The target is Immunity protein 22 from Flavobacterium, possibly a single domain of it.

Target sequence: MEARNCYLEFNFPDETTFYDLKVVFEKFKESRDNDAELDDQYWLEAFPEYAVSQFWFLDTDIKPLHATVVRTENSWHFYSLVDLLYKNYEVDFVSLRVLSPNIGILEYDPYSYPYGGTGGFIALLKAFTCIPTIINDGTGLYKIVFKDNGTYDLKDLDI

Starting minibinder: MELDEIFERFSDADEFIPAMRELAASLTKKERDERIAYLRKNAREFARINSQHYFLALPLLANA

Structure prediction before any mutation:
């Protein structure tokens, strides 16, 4: 693995899901590369409905007609995730690729944001019904272990 | 204990969640809304400390 690039490995359920995720990943990458000014409606429309349904919304948010208002520790606020990925992360979105059947890799460069902050990428992957499994966040290589309440721990891999 | 200290002090979600619930319970709705706004305004800094905890803090304040 390249020393400068960080990455997450994940399982994806099918090719359609991977391509849906790829479209959104590229929209984040392009908008950041261009310093684009994009509004909440743009991002709400950018995600497929099944992915939007994994998030909760504040009463004052622009949201789908039947948006989820149930808030739990294992679901995320949509606009908080989008705002983080779209402009607040100090990283480069490098690539999203297939490694092998049903296994993908998301690569990023955290040049000034080397540790922590990867929860946004984990949330993004989970919204597309993917299962994040391994992360190299610049401090080491870890297995991502999800707990019953939806939070996760990072466990050193036996290497 | 306030937001900044809770984020700095607890790196484990099992400790962070009860601390955030205790803070939220001590605040009025207006004060919780102010903390939510503060978190979101400073999302970069809080997520840099612990991004999982940043996302947890929002519903813990909103639902209190």
């Amino acid at each position: 693995m390249e020393a400068r690039n960080c990455y997450l490995e994940f399982n994806f359920p099918d090719e359609t899901t991977f391509y849906d995720l790829k479209v959104v990943f590229e929209k984040f990458k392009e908008s950041r590369d261009n310093d684009a000014e994009l509004d909440d409606q743009y991002w709400l429309e950018a995600f497929p409905e099944y992915a939007v349904s994994q998030f909760w919304f504040l009463d004052t948010d622009i949201k789908p007609l039947h948006a989820t208002v149930v808030r739990t520790e294992n679901s995320w606020h949509f606009y908080s995730l989008v705002d983080l990925l779209y402009k607040n992360y100090e990283v480069d979105f490098v690539s999203l690729r297939v490694l092998s059947p049903n296994i993908g890799i998301l690569e990023y460069d955290p040049y000034s944001y080397p540790y922590g902050g990867t929860g946004g990428f984990i949330a993004l992957l989970k919204a597309f019904t993917c299962i994040p499994t391994i992360i190299n966040d610049g401090t080491g290589l870890y297995k991502i272990v999800f707990k019953d309440n939806g939070t996760y721990d990072l466990k050193d891999l036996d290497i | 204990m306030e937001l900044d200290e809770i984020f700095e002090r607890f790196s484990d979600a099992d400790e962070f969640i009860p601390a955030m619930r205790e803070l939220a319970a001590s605040l009025t709705k207006k004060e919780r809304d102010e903390r939510i706004a503060y978190l979101r305004k400073n999302a970069r800094e809080f997520a840099r400390i612990n991004s999982q905890h940043y996302f947890l803090a929002l519903p813990l304040l909103a639902n209190a």

Every structure and binding effect described here is a computer prediction, not a measurement.

True or false: a mutant with S51R and N63Q is predicted to outperform the starting design, our first reference? False, it falls far short. In the reference, binder S51 and N63, both in helix 4, hydrogen-bond to the backbone of target G119 and R71, respectively. The mutant finds no reliable binding position. Arginine may be too bulky for serine's place, but this pair alone cannot assign blame.

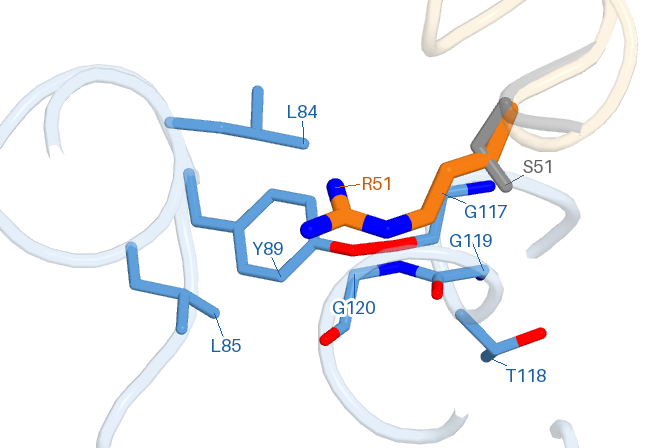
S51R laid onto the earlier pose near target L84, Y89 and G117 to G120, with the old side chain gray, the new one orange and target residues blue. Only one of the repeated predictions is pictured each time, with dashes for its possible hydrogen bonds; some don't hold up in repeat predictions, and the text doesn't count them.

Is there any predicted benefit from N63Q alone? No benefit, no harm, and the reference stays. The longer amide keeps the hydrogen bond to target R71 and also rests against that residue, while binder Y54 picks up target L84. Since this swap is tolerated, S51R probably caused the previous loss.

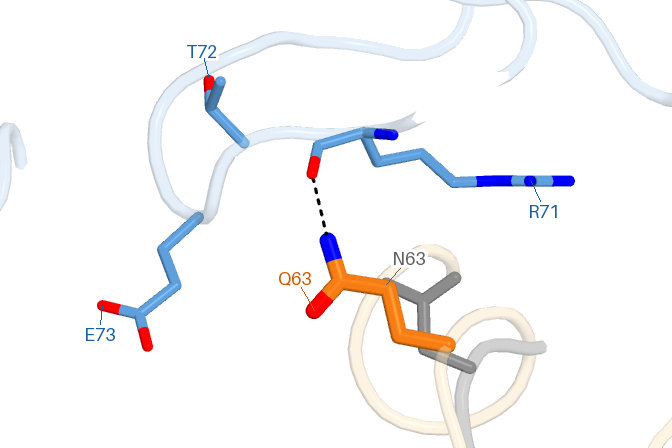
N63Q with target R71, T72 and E73.

What does P59G do to modelled binding? It strengthens it greatly, and this mutant becomes the reference. Binder P59 in helix 4 lies against target W56, which glycine hardly reaches, and binder R44 loses its salt bridge to target E90. These contacts do not explain the gain. Proline strains a helix, so removing it may let helix 4 settle better.

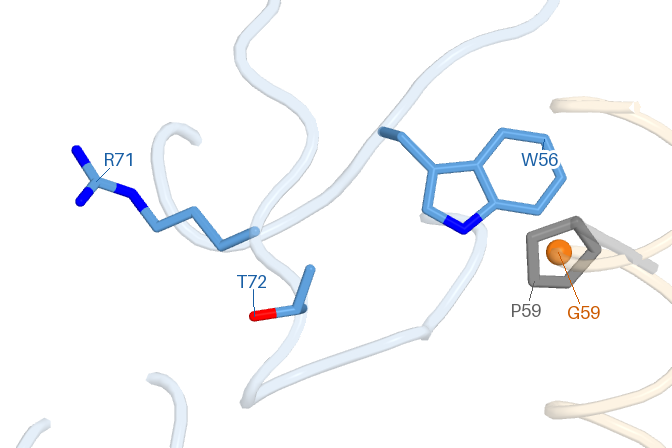
P59G with target W56, R71 and T72.

Is R40K with A64G a help, a hindrance or neither for predicted binding? A large hindrance, so both swaps are dropped. Binder R40 in helix 3 leans on target H77, hydrogen-bonds to S80 and forms a salt bridge with D83, whereas the binder's terminal A64 has no lasting contact. The mutant cannot be placed with confidence. Lysine keeps the charge but lacks arginine's reach and broad hydrogen-bonding tip, making it the likelier cause.

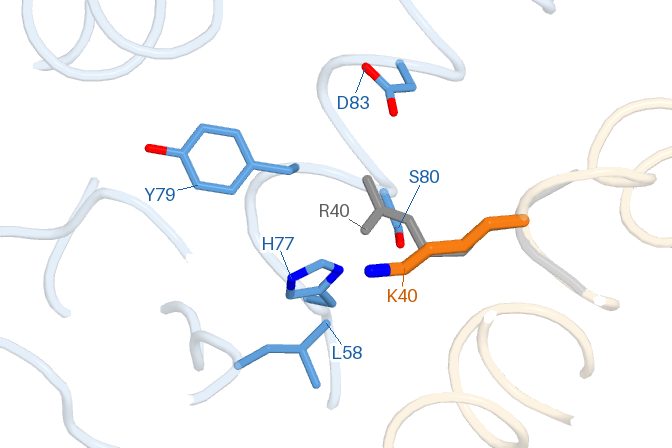
R40K laid onto the earlier pose near target H77, S80 and D83.

Could D14R with S51L cost the binder some of its predicted grip? Yes, the grip loosens sharply, and the reference stands. Binder D14 in helix 2 pairs with target K147, and binder S51 hydrogen-bonds to the backbone of target G116 and G119. No dependable complex emerges for the mutant. Arginine could repel the lysine, and leucine has no hydroxyl to offer the glycine loop, so both swaps are suspect.

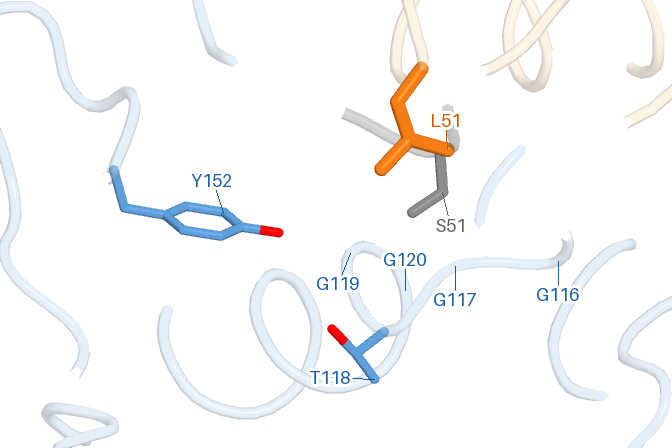
S51L with target G116 to G120 and Y152.

How does predicted affinity change with S51L and Q52D? It falls, and neither swap is kept. Leucine trades serine's backbone hydrogen bonds for packing against target L84, Y89, G117 and G119. Binder Q52, also in helix 4, touches target T151 and Y152 and bonds to the Y152 backbone; the shorter aspartate still touches and bonds to Y152 but loses T151, as does binder A13. Leucine can evidently be accommodated, though its packing apparently does not make up for the pair's losses.

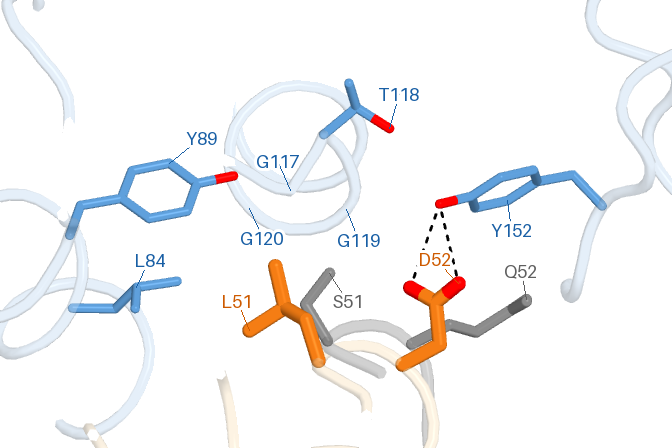
S51L and Q52D with target L84, Y89, G117 to G120 and Y152.

True or false: the mutant with R44W and F55K should bind better than the reference? False, it is predicted to underperform and is set aside. Tryptophan in helix 3 extends arginine's contact with target E90 to N88 and Y89. However, binder F55 in helix 4 nestles among target W76, S80, L81 and L84, while lysine reaches only S75 and W76. The binder shifts, gaining some helix 3 contacts but losing the links from its A13 and D14 to the target and the hydrogen bond from its R40 to target S80. A charge probably suits this largely hydrophobic patch poorly, although F55K is not tested alone.

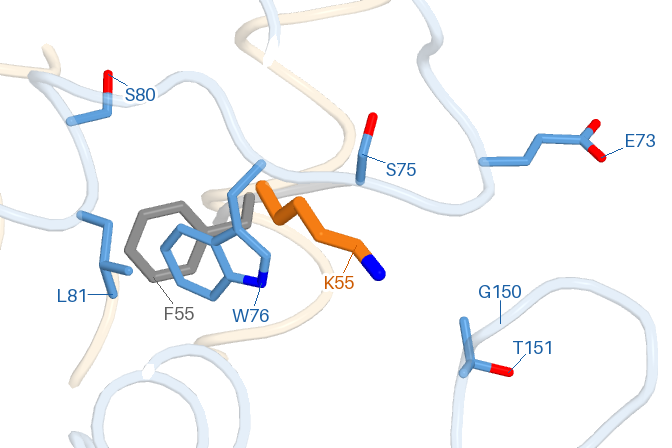
F55K with target S75, W76, S80 and L81.

Is any benefit expected from A47P with L56M? None; the pair is a serious liability and is discarded. Proline still meets target L84, as binder A47 does, but may distort helix 3. In helix 4, binder L56 rests on target T151, whereas methionine only grazes T151 and E73. Binder A13 and D14 also lose target T151 and K147. Either swap could be responsible.

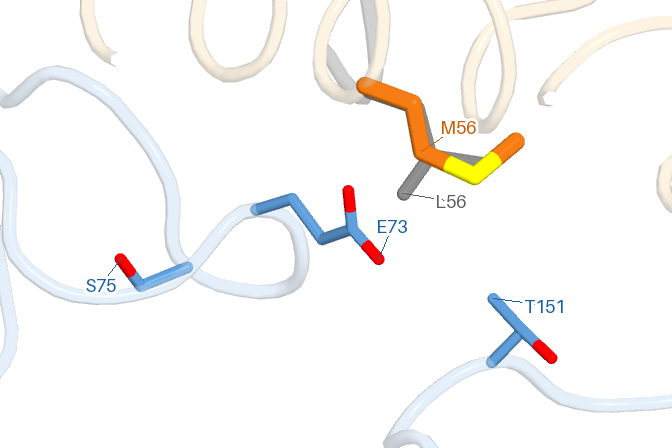
L56M with target E73, S75 and T151.

What does R40H do to computed binding? It weakens it severely, so arginine stays. Where the reference engages target H77, S80 and D83, the mutant has no convincing bound arrangement. Histidine is shorter and mostly uncharged, so it probably cannot sustain the salt bridge to D83.

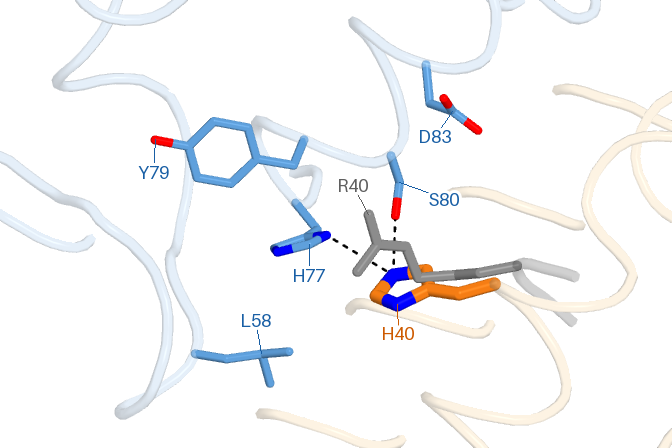
R40H with target H77, Y79, S80 and D83.

What is the verdict on I49R with Q52I: help, hindrance or neither? A major hindrance to predicted binding, and the reference is unchanged. Binder I49 in helix 3 has no stable target contact, while binder Q52 engages target T151 and Y152. The mutant's placement is uncertain. Isoleucine cannot reproduce glutamine's side-chain hydrogen bonding, and arginine might disturb the binder's own packing.

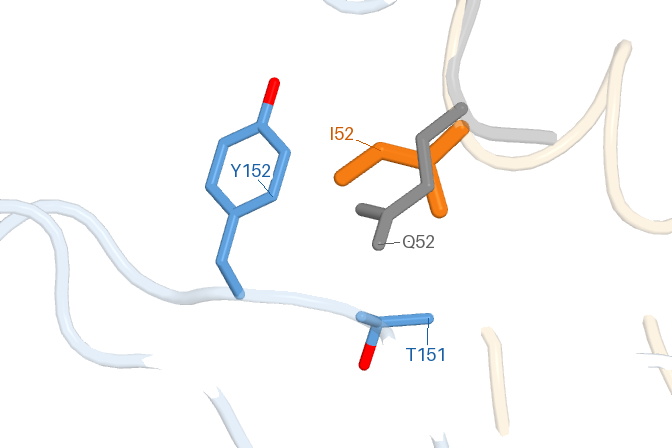
Q52I with target T151 and Y152.

Could E45A with F55V loosen the modelled grip? Yes, drastically, and neither swap carries forward. Binder E45 in helix 3 makes no persistent contact with the target, so the absence of a trustworthy complex points more toward F55V. Valine is hydrophobic but probably too small to span target W76, S80, L81 and L84 as the phenyl ring does.

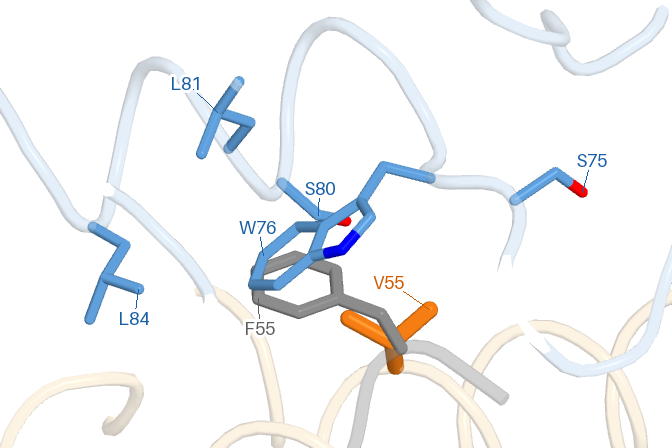
F55V with target W76, S80, L81 and L84.

What happens to predicted affinity with R40K and Q52F? It falls steeply, so the reference holds. The swaps replace the binder side chains that bond to target S80 and D83 and to the Y152 backbone, and no credible docking remains. Phenylalanine adds bulk without a polar group. Both mutants containing R40K fare badly, but each carries another swap.

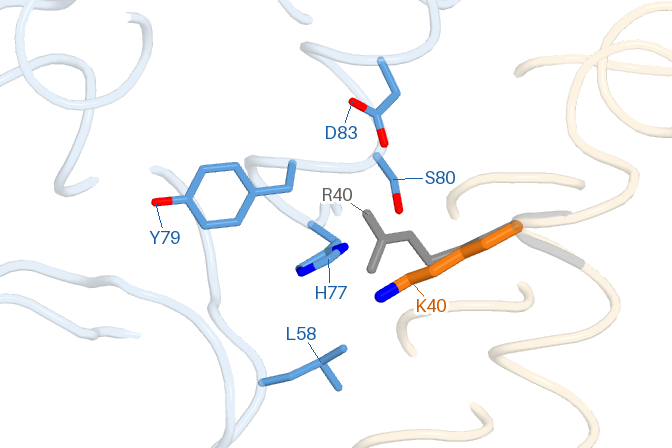
R40K laid onto the earlier pose near target H77, Y79, S80 and D83.

True or false: the R40I mutant would beat the reference in predicted binding? False, it does worse and is not adopted. Isoleucine only brushes target H77 and S80, with neither the hydrogen bond nor the D83 salt bridge. A new contact between binder N63 and target T72 does not compensate. Why isoleucine costs less than histidine is unclear from the contacts.

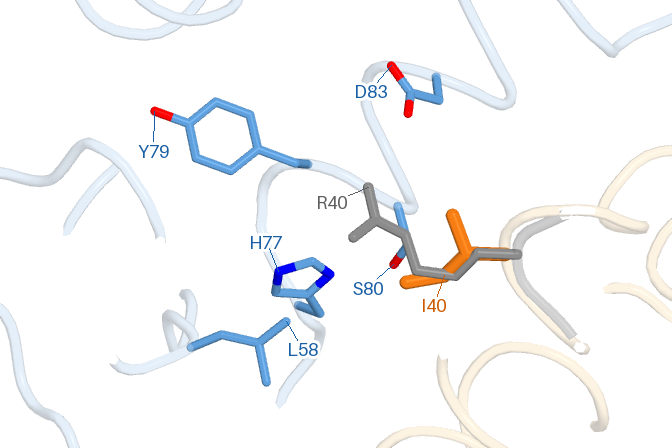
R40I with target H77, S80 and D83.

Does D14E with N63Q bring any benefit? Yes, a predicted benefit, and both swaps enter the reference. The binder's salt bridge to target K147 fades to a glancing contact, while binder position 63 goes from skimming target V70 to skimming R71 and E73. These contacts do not account for the gain. Glutamate and glutamine favor helices more than the residues they replace, which may help, but N63Q alone was neutral in the starting design and neither swap is isolated here.

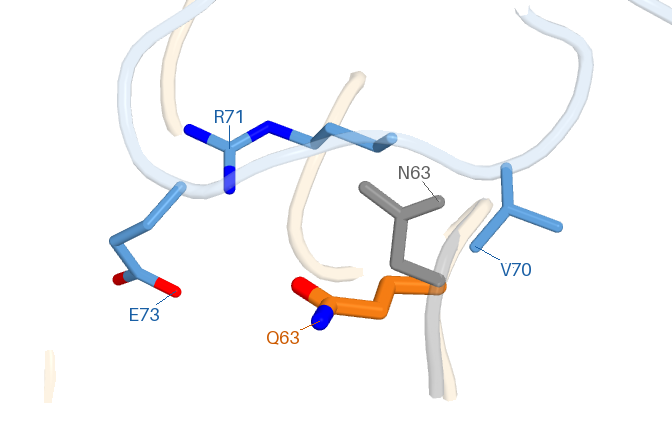
N63Q with target V70, R71 and E73.

What does R40H do to modelled binding in this updated reference? It weakens it greatly, and arginine is retained. Histidine manages a hydrogen bond to target S80 but gives up the packing on H77 and the salt bridge to D83. Reaching S80 is apparently not enough.

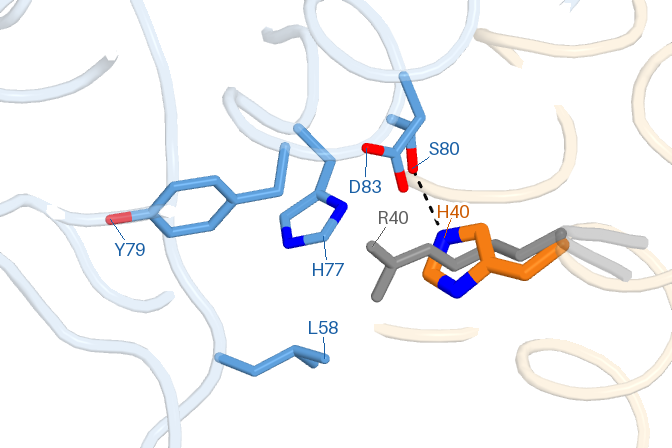
R40H with target L58, H77, S80 and D83.

Would A43N with R44A help, hinder or do neither? It is a predicted help, and the mutant becomes the reference. In helix 3, binder A43 scarcely meets target L84 and N88, while asparagine sits against L84 and hydrogen-bonds to N88. Alanine at binder position 44 keeps contact with target N88 but surrenders arginine's packing on E90 and its bond to the K87 backbone. Binder R48 gains a backbone-to-backbone hydrogen bond with target G116. The pair may let the helix sit more snugly, though neither swap can claim the credit alone.

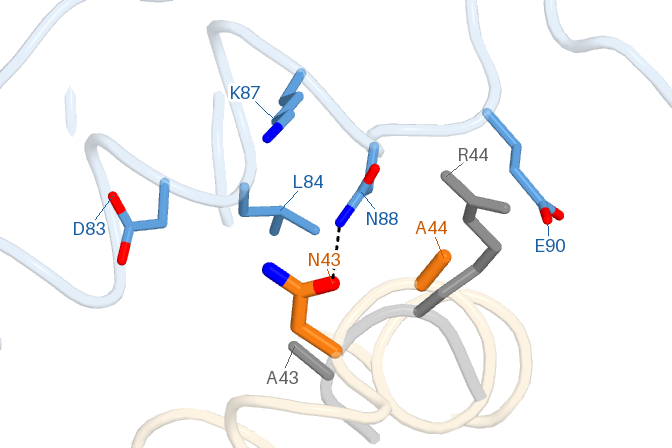
A43N and R44A with target L84, K87, N88 and E90.

The best design overall carries D14E, A43N, R44A, P59G and N63Q. It is predicted to bind far better than the start, with a confidently modelled interface.

Final sequence: MELDEIFERFSDAEEFIPAMRELAASLTKKERDERIAYLRKNNAEFARINSQHYFLALGLLAQA

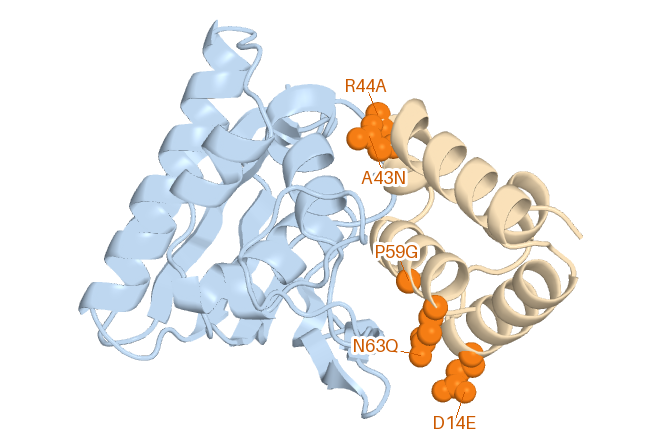
The final complex, with the target pale blue, the binder pale orange and side chains that differ from the start shown as orange spheres.

For this target, the predictions favor arginine at binder position 40, reaching target H77, S80 and D83; this is the preference best supported by single swaps. Evidence from paired swaps also favors a large aromatic side chain at 55 against target W76, L81 and L84, a small polar serine at 51 beside the target's G116 to G119 loop, and glutamine at 52 for target T151 and Y152. Glycine is strongly preferred to proline at 59, asparagine at 43 works with alanine at 44 near target L84 and N88, and glutamate at 14 works with glutamine at 63.

Around these, the final model has binder A13 and L56 on target T151, binder A47 on target L84 and binder A62 on target W56, with salt bridges from binder R21 and R48 to target E73 and E90, respectively. The predictions argue against replacing R40, adding bulk at 51, exchanging Q52, shrinking or charging F55, and placing proline within the contacting helices.